The starting design is an antibody Fv modelled against a (2Fe-2S) ferredoxin domain-containing protein from Comamonadaceae. All structures and binding effects described here are predictions, and none has been measured.

Target sequence: MKLETFKFKRIVVVCADCEDRSDGPRHLSSKSATKELRRLSADSPVRARVTRTRCLGLCPHKALAAVALGESLPAMSAEMDDEADLRVLARYAFGPDGVKR

Starting design: VH: QVQLVQSGAEVKKPGASVKVSCKAFGYTFTDYIIHWVRQAPGQGLEWVGWISPSSGRTNYAQKFQGRVTMTRDTSISTAYMELSRLRSDDTAVYYCAREEGVSAFLSIWGQGTMVTVSS VL: DIQMTQSPSSVSASVGDRVTIACRASESSFSYLNWYQQRPGKAPQLLIYANSYLQSGVPSRFSGSGSGTDFTLTINSLQPEDFATYYCQQLVGKTSTFGGGTKLEIK

Co-folded model of the target and the binder:
């Protein structure tokens, strides 16, 4: 096995299972959120990957779970109700590098 | 094609309320946050707040807390801003604008609605 | 809440000059900054988004730079049509804030 430098500095993982719950999100779907996050990442100078995954173990009430992490980005989970929350996650995940000087 | 069209100019007396409308065209209204921004004559831009059209959630600048109410009607793709207990320093052009991108930029603006508060 | 301080509040310059407008945020954030141009009697128009990206149709003489708390808008060769007021804007958390504006007058 050969290890190689990963080309994406940021990763956002969106739960594909949250919308299957009876108490799942009401204003977002996993597919629509992923599509919008990919569109938002295209406006960012930071190279990012957005993907869907199985349950993240968060199971938020009436919300869509996601995790953002990456190089120089502390891992953070999000529980998103609507597009306003999704944009907060995008600003964290795809924002300027926060590394000290 | 994509545009925001606002209601016409309003003249109000102090203590009254005003409700400005902002109708969206050419895009899926519930996909984008709508901001309200005002500008008093000869002054700079002042952020009033935003509304999520899908959920109806709002966030207001502290200065306007308790006096502003933002609503929407998704069946007609229209956002509203209501300002109560008007005073003369509320005289301004009120704009709606659509938030876009990771930086929350406002690329689509309504034409503005002049609200004049005078006795 | 974030405060955005623009400087200078006004500037007079000649056609062909290089003009720099500064915008300072009161605290550092992981947020991009946007620039707007407003001509008299008109709605603001987006000029630069995410610190340095030019909006479609914006001439290349405009550039944006900066990070953290300190941002600049530069016009490398001032043209007569650049007479306007310029605003910076940032959304941090749930709150959006505009700078006080810089009025550019041609001499």
């Amino acid at each position: 096995m050969k290890l190689e430098t990963f080309k994406f500095k940021r990763i956002v993982v969106v739960c594909a299972d949250c919308e299957d719950r009876s108490d799942g999100p009401r204003h977002l779907s996993s597919k629509s959120a992923t599509k919008e996050l990919r569109r938002l990442s295209a406006d960012s100078p930071v190279r990012a990957r957005v993907t869907r995954t199985r349950c993240l173990g968060l199971c938020p009430h009436k919300a869509l779970a996601a995790v953002a992490l990456g190089e120089s980005l502390p891992a953070m989970s999000a529980e998103m109700d609507d597009e306003a929350d999704l944009r907060v996650l995008a600003r964290y995940a795809f924002g300027p590098d926060g590394v000290k000087r | 094609q994509v545009q925001l069209v606002q209601s016409g100019a309003e003249v109000k007396k102090p203590g009254a309320s005003v409700k400005v409308s902002c109708k969206a065209f050419g895009y899926t209204f519930t996909d984008y946050i709508i901001h309200w921004v005002r500008q008093a004559p000869g002054q700079g831009l002042e952020w009033v707040g935003w509304i999520s059209p899908s959920s109806g959630r709002t966030n207001y600048a502290q200065k306007f807390q308790g006096r502003v109410t933002m609503t929407r009607d998704t069946s007609i793709s229209t956002a509203y801003m209501e300002l109560s207990r008007l005073r003369s320093d509320d005289t301004a052009v009120y704009y709606c604008a659509r938030e876009e991108g990771v930086s929350a930029f406002l690329s689509i603006w309504g034409q503005g609605t002049m609200v004049t508060v005078s006795s | 809440d974030i405060q955005m301080t623009q400087s200078p509040s006004s500037v007079s310059a000649s056609v062909g000059d290089r003009v720099t407008i500064a915008c300072r945020a009161s605290e550092s954030s992981f947020s991009y900054l946007n620039w707007y141009q407003q001509r008299p009697g008109k709605a603001p128009q987006l000029l630069i988004y995410a610190n340095s990206y030019l909006q479609s149709g914006v001439p290349s003489r405009f550039s944006g730079s900066g990070s953290g708390t300190d941002f600049t808008l530069t016009i490398n060769s001032l043209q007569p049509e650049d007479f306007a007021t310029y605003y910076c804007q940032q959304l941090v958390g749930k709150t959006s804030t505009f700078g006080g504006g810089t009025k550019l007058e041609i001499k």

Binder residues are marked HC (heavy chain) or LC (light chain), and all others belong to the target. Numbering is sequential along each chain and follows no antibody scheme.

The Fv sits over the target helix that includes Glu83 and Arg91. CDR-H2 faces its acidic end, where HC Ser52, HC Ser54 and HC Ser55 share hydrogen bonds to Asp82 and Glu83, and HC Arg57 forms salt bridges with nearby aspartates. HC Ile33 and HC Trp50 cover Ala84, while HC Glu99 pairs with Arg87 and Arg91. The light chain meets the far end of the helix and the neighbouring loops.

## Round 1: HC Ser54Tyr

In the HC Ser54Tyr variant, the predicted bond with the target is far weaker than in the template, the best design so far. The CDR-H2 serine hydrogen-bonds to Glu83. The variant cannot be placed reliably, so its contacts are unknown, but an aromatic ring is plausibly too large for this close polar contact. The starting design remains the template.

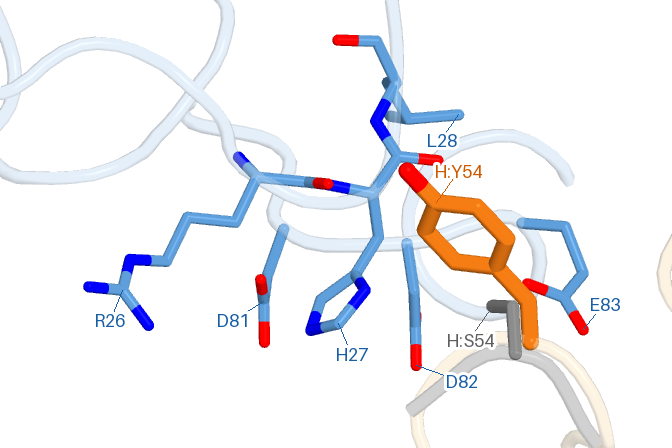
HC Ser54Tyr overlaid on the template's pose near His27, Asp82 and Glu83, with the old side chain gray, the new one orange and target residues blue. Dashes in these pictures mark polar contacts in a single prediction; the text goes by what most predictions agree on, which may be fewer bonds.

## Round 2: LC Tyr49Pro + LC Leu91Phe

Relative to the template, LC Tyr49Pro + LC Leu91Phe makes the modelled interaction neither stronger nor weaker. The framework proline gives up the tyrosine's contact with Asp43, while in CDR-L3 phenylalanine lies against target Arg91 as leucine does. The Asp43 contact seems dispensable, although the mutations could offset each other. Neither is kept.

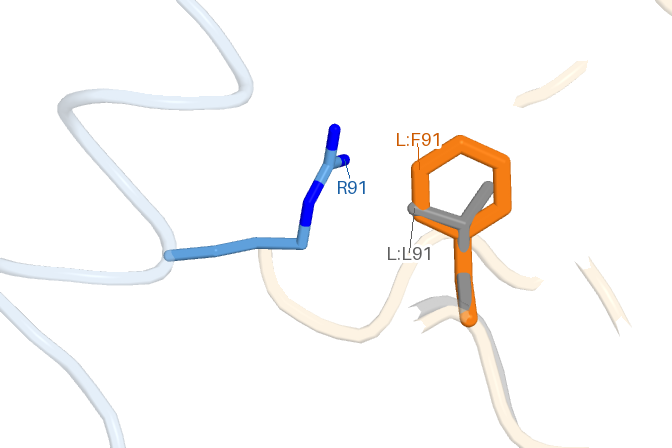
LC Leu91Phe beside target Arg91.

## Round 3: LC Gly93Tyr

As a result of LC Gly93Tyr, predicted affinity increases. The CDR-L3 glycine offers only a backbone hydrogen bond to Arg91. Tyrosine preserves that bond and adds a side chain against Val88, and LC Phe30 exchanges its contact with Gly98 for Arg91 and Arg101. Covering the nonpolar valine probably contributes to the gain. This variant becomes the template.

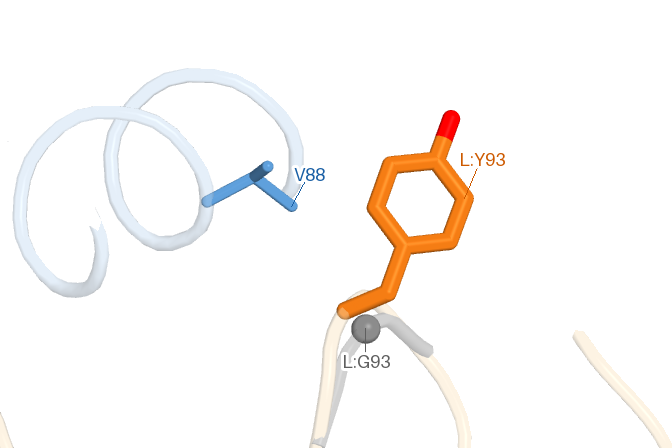
LC Gly93Tyr beside target Val88.

## Round 4: HC Ile33Leu + HC Val102Lys

In the calculations, HC Ile33Leu + HC Val102Lys appears to compromise binding severely. Leucine preserves the CDR-H1 contacts with Glu83 and Ala84. In CDR-H3, valine rests against Ser44, Ala90 and Phe94, whereas lysine leaves them to hydrogen-bond with the Asp43 backbone. Vacating that largely nonpolar patch is a likely cost, but neither mutation is tested alone. Both are discarded.

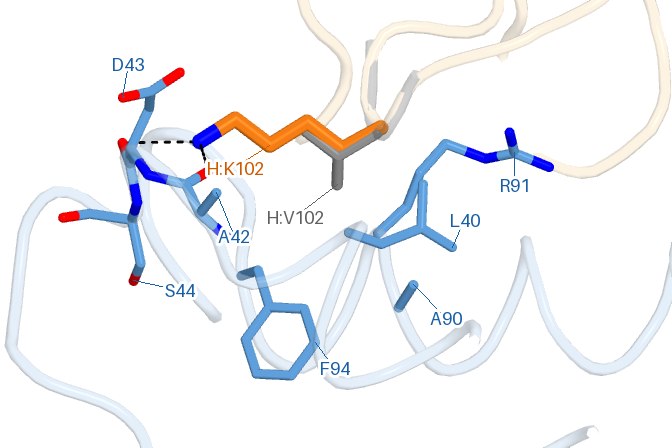
HC Val102Lys among target Leu40, Asp43, Ser44, Ala90 and Phe94.

## Round 5: LC Leu91Ile

When LC Leu91Ile is introduced into the template, predicted binding holds steady. Both isomers lie against target Arg91, and no other contact changes, suggesting that the exact shape of this hydrophobic side chain matters little. The template keeps leucine.

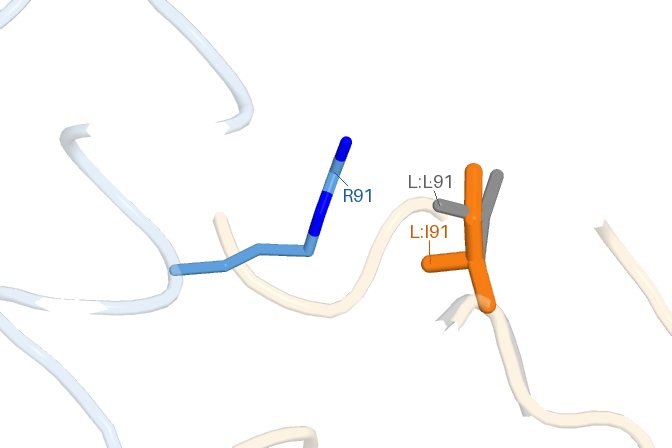
LC Leu91Ile beside target Arg91.

## Round 6: HC Glu99Asp

In the HC Glu99Asp variant, computed binding is far weaker than in the template. The CDR-H3 glutamate forms salt bridges with both Arg87 and Arg91. Aspartate has the same charge but is one methylene shorter, so it may fail to reach them, although no dependable model of the complex is available to confirm this. Glutamate stays.

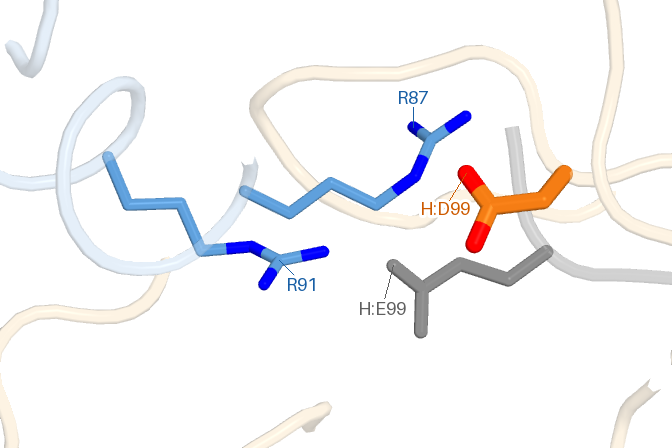
HC Glu99Asp with target Arg87 and Arg91.

## Round 7: HC Arg57Asn + HC Thr58Ala

Relative to the template, HC Arg57Asn + HC Thr58Ala makes the predicted interaction stronger. In CDR-H2, arginine's salt bridges with Asp81, Asp82 and Asp85 give way to asparagine's hydrogen bonds with Asp81 and Asp82. HC position 58 makes no lasting target contact before or after. Elsewhere, HC Ser54 gains a backbone hydrogen bond to His27, and HC Val102 reaches Leu40.

A compact polar residue may seat the loop better than a long charged one, even against an acidic surface, though the alanine could also act indirectly. Both mutations enter the template.

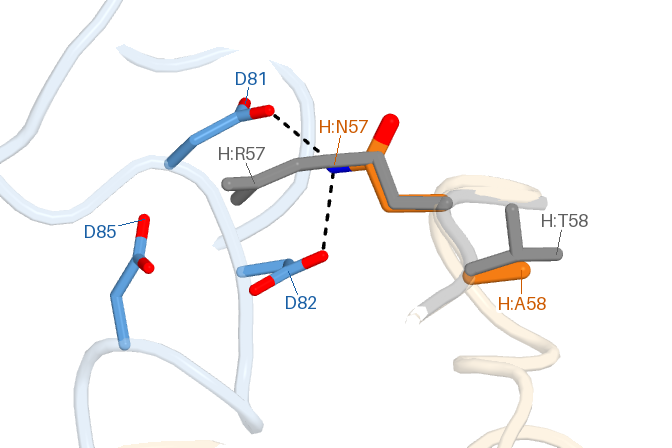
HC Arg57Asn + HC Thr58Ala with target Asp81, Asp82 and Asp85.

## Round 8: LC Tyr32Phe

As a result of LC Tyr32Phe, computed affinity decreases. The CDR-L1 tyrosine nestles against Pro45, Phe94, Gly95 and Pro96 and hydrogen-bonds to the Phe94 backbone. Phenylalanine loses that bond and retains only Gly95 and Pro96. Because the residues differ by just a hydroxyl, that group probably anchors the ring. Tyrosine is retained.

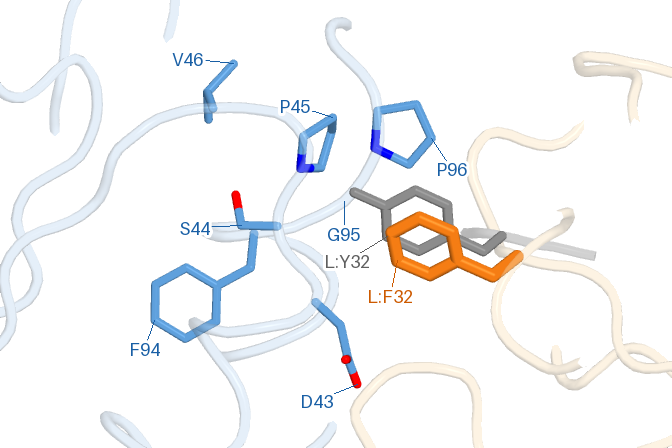
LC Tyr32Phe near target Pro45, Phe94, Gly95 and Pro96.

## Round 9: HC Trp50Tyr + LC Lys94Asn

According to the predictions, HC Trp50Tyr + LC Lys94Asn appears to be neutral. Tyrosine takes over the CDR-H2 tryptophan's contact with Ala84. In CDR-L3, the template's lysine forms a salt bridge with Asp85 and leans on Val88, while asparagine only grazes Val88 and Arg91. The salt bridge seems to add little, unless the tyrosine compensates. The template is unchanged.

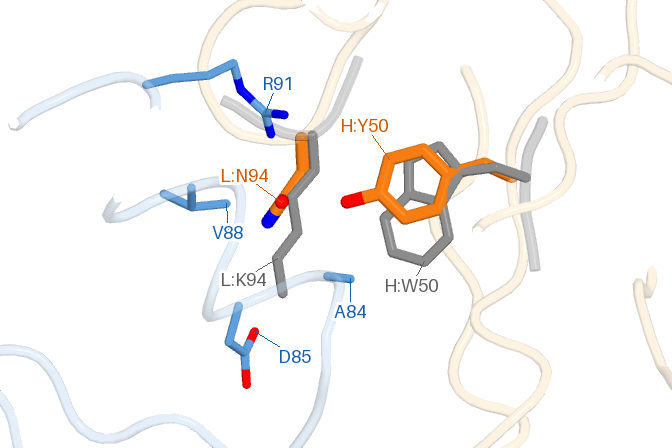
HC Trp50Tyr + LC Lys94Asn with target Ala84, Asp85, Val88 and Arg91.

## Round 10: LC Leu91Arg

When LC Leu91Arg is introduced into the template, modelled binding declines sharply. The side chain still meets target Arg91 but now brings a positive charge close to it. HC Glu99 and HC Gly101 lose their bonds to Arg87, and HC Ile33 loses contact with Glu83. Since uncharged replacements are tolerated here, repulsion that unsettles the wider interface is the likely cause. The mutation is dropped.

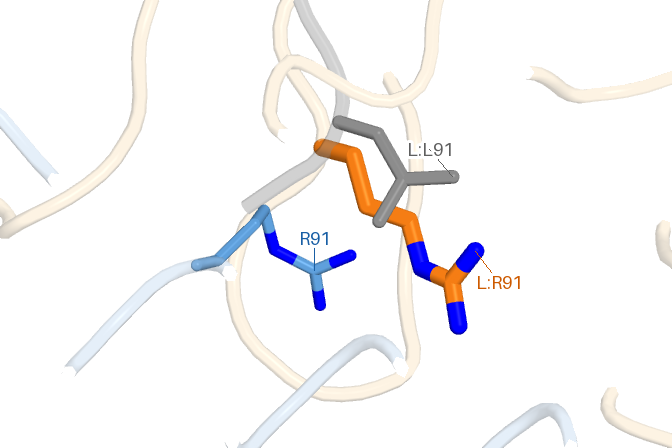
LC Leu91Arg beside target Arg91.

## Round 11: HC Ile33Thr + LC Ser31Glu

In the HC Ile33Thr + LC Ser31Glu variant, the bond with the target is predicted to be much weaker than in the template. The smaller, more polar threonine scarcely reaches Glu83 and Ala84, which isoleucine covers. In CDR-L1, glutamate settles against Arg91, which serine only brushes. Backbone hydrogen bonds from HC Ser54 to His27 and from HC Gly101 to Arg87 disappear. Looser heavy-chain packing may explain the loss, but the mutations' effects cannot be separated. Neither is kept.

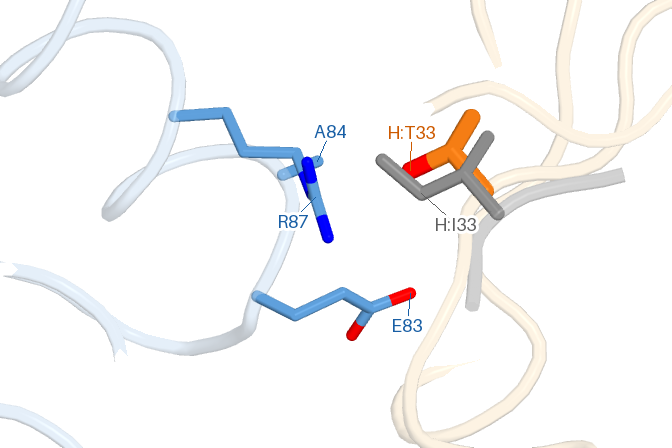
HC Ile33Thr near target Glu83, Ala84 and Arg87.

## Round 12: LC Tyr32Asp + LC Lys94Tyr

Relative to the template, LC Tyr32Asp + LC Lys94Tyr makes the computed interaction weaker. Aspartate keeps only the Pro96 contact and loses the hydrogen bond to the Phe94 backbone. The new CDR-L3 tyrosine lies against Ala84 and Val88 and replaces the Asp85 salt bridge with a hydrogen bond. Round 8 points to removal of LC Tyr32 as the likelier cause, without proving it. The template stands.

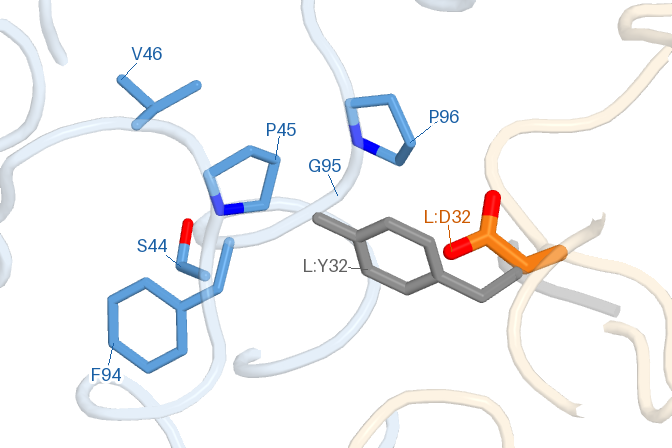
LC Tyr32Asp near target Pro45, Phe94, Gly95 and Pro96.

## Round 13: HC Ser52Lys + LC Ser31Trp

As a result of HC Ser52Lys + LC Ser31Trp, expected affinity decreases greatly. In the template, HC Ser52 hydrogen-bonds to Asp82 and Glu83, and LC Ser31 lightly touches Arg91 and Pro96. The variant's position on the target is too uncertain to assign contacts. Lysine may crowd the acidic site despite its complementary charge, and the bulky tryptophan could also interfere. Both serines remain.

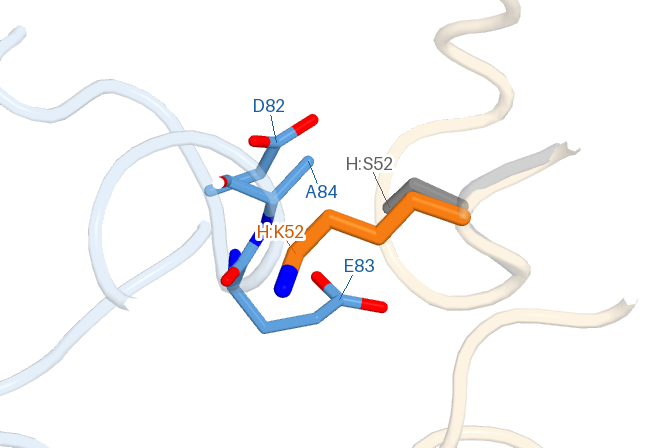
HC Ser52Lys overlaid on the template's pose near target Asp82, Glu83 and Ala84.

## Round 14: LC Lys94Arg

In the modelling, LC Lys94Arg appears to be neutral. Arginine reproduces lysine's salt bridge with Asp85 and its contact with Val88, as befits another long, positively charged side chain. LC Tyr53 gains contact with Pro45 while HC Val102 loses Leu40, with no evident net effect. The template keeps lysine.

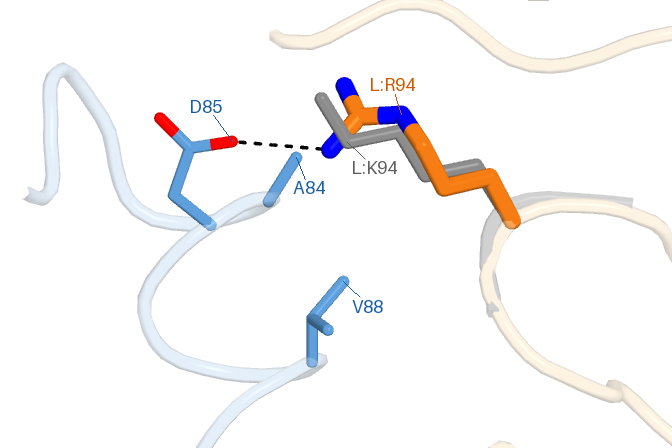
LC Lys94Arg with target Ala84, Asp85 and Val88.

## Round 15: HC Thr30Ser

When HC Thr30Ser is introduced into the template, predicted binding holds steady. Either residue only skims Glu83 from CDR-H1, so threonine's methyl group probably contributes little. A new backbone hydrogen bond between HC Glu100 and Arg87 brings no clear benefit. The mutation is not carried forward.

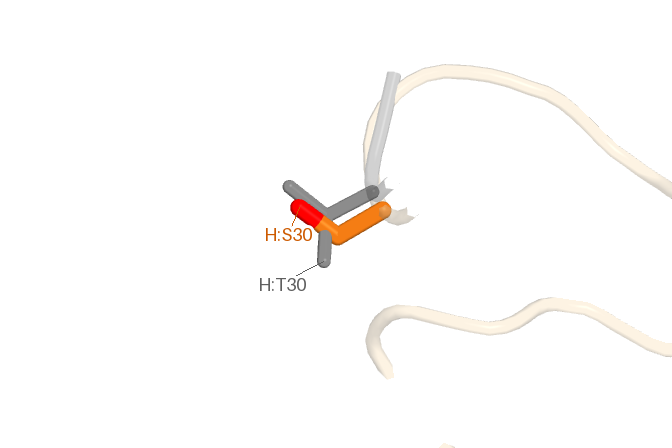
HC Thr30Ser, with no target residue near enough to be shown.

## Round 16: HC Asn57Phe

In the HC Asn57Phe variant, modelled binding is far weaker than in the template. Asparagine hydrogen-bonds to Asp81 and Asp82, which a phenyl ring cannot do. No trustworthy placement emerges for the variant, but the better results with both arginine and asparagine suggest that this acidic patch needs a hydrogen-bond donor. Asparagine stays.

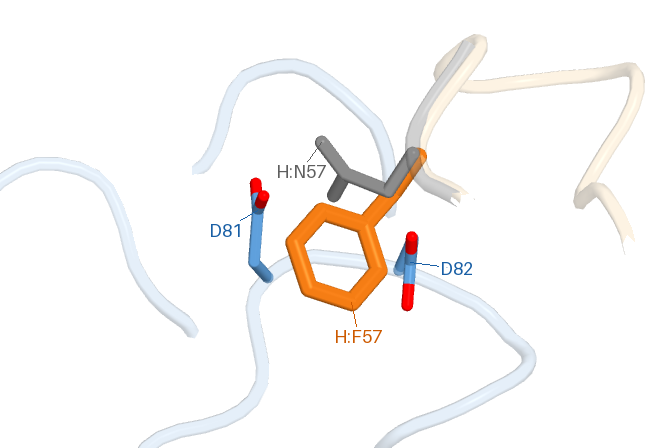
HC Asn57Phe overlaid on the template's pose near target Asp81 and Asp82.

## Round 17: LC Tyr32Trp

Relative to the template, LC Tyr32Trp makes the predicted interaction weaker. Tryptophan still covers Pro45, Gly95 and Pro96, but loses both the contact with Phe94 and the hydrogen bond to its backbone. Every replacement tried here lacks that bond, and a larger ring apparently cannot make up for it. Tyrosine is retained.

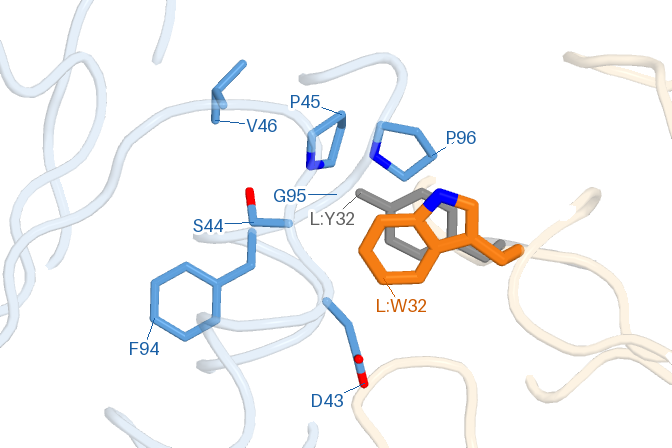
LC Tyr32Trp near target Pro45, Phe94, Gly95 and Pro96.

## Final design and target preferences

The best design is the template from round 7, carrying HC Arg57Asn + HC Thr58Ala + LC Gly93Tyr. Its predicted binding is far better than that of the starting design, and its interface is modelled with moderate confidence.

Final design: VH: QVQLVQSGAEVKKPGASVKVSCKAFGYTFTDYIIHWVRQAPGQGLEWVGWISPSSGNANYAQKFQGRVTMTRDTSISTAYMELSRLRSDDTAVYYCAREEGVSAFLSIWGQGTMVTVSS VL: DIQMTQSPSSVSASVGDRVTIACRASESSFSYLNWYQQRPGKAPQLLIYANSYLQSGVPSRFSGSGSGTDFTLTINSLQPEDFATYYCQQLVYKTSTFGGGTKLEIK

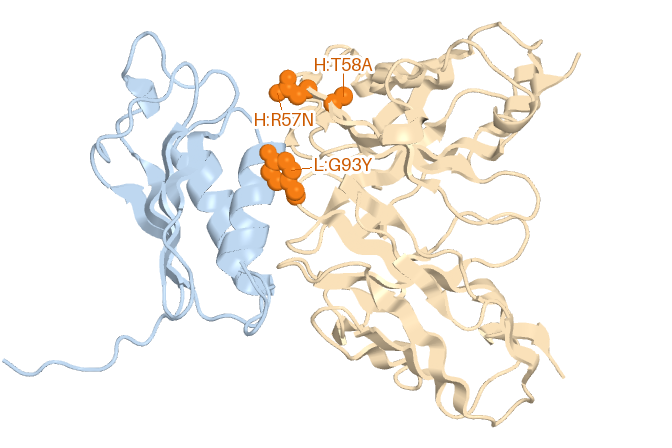
The whole final complex, with the target pale blue, the binder pale orange and side chains that differ from the start as orange spheres.

At the target's acidic patch, Asp81 to Glu83, the predictions favor compact hydrogen-bonding residues: HC Ser52, HC Ser54 and HC Asn57, the last introduced together with HC Ala58. Along the helix, they favor the full reach of HC Glu99 toward Arg87 and Arg91, the ring of LC Tyr93 over Val88, and an uncharged hydrophobic residue at LC position 91. Near target Phe94, LC Tyr32 supplies both a ring and a hydroxyl. Branched nonpolar residues also seem preferred at HC positions 33 and 102, although that evidence comes only from paired mutations. HC positions 30 and 50 and LC positions 49 and 94 appear more permissive.

The predictions disfavor bulky replacements for HC Ser52 or HC Ser54, a nonpolar ring at HC position 57, a shorter acid at HC position 99, a positive charge at LC position 91, and any loss of the hydrogen bond between LC Tyr32 and the target backbone.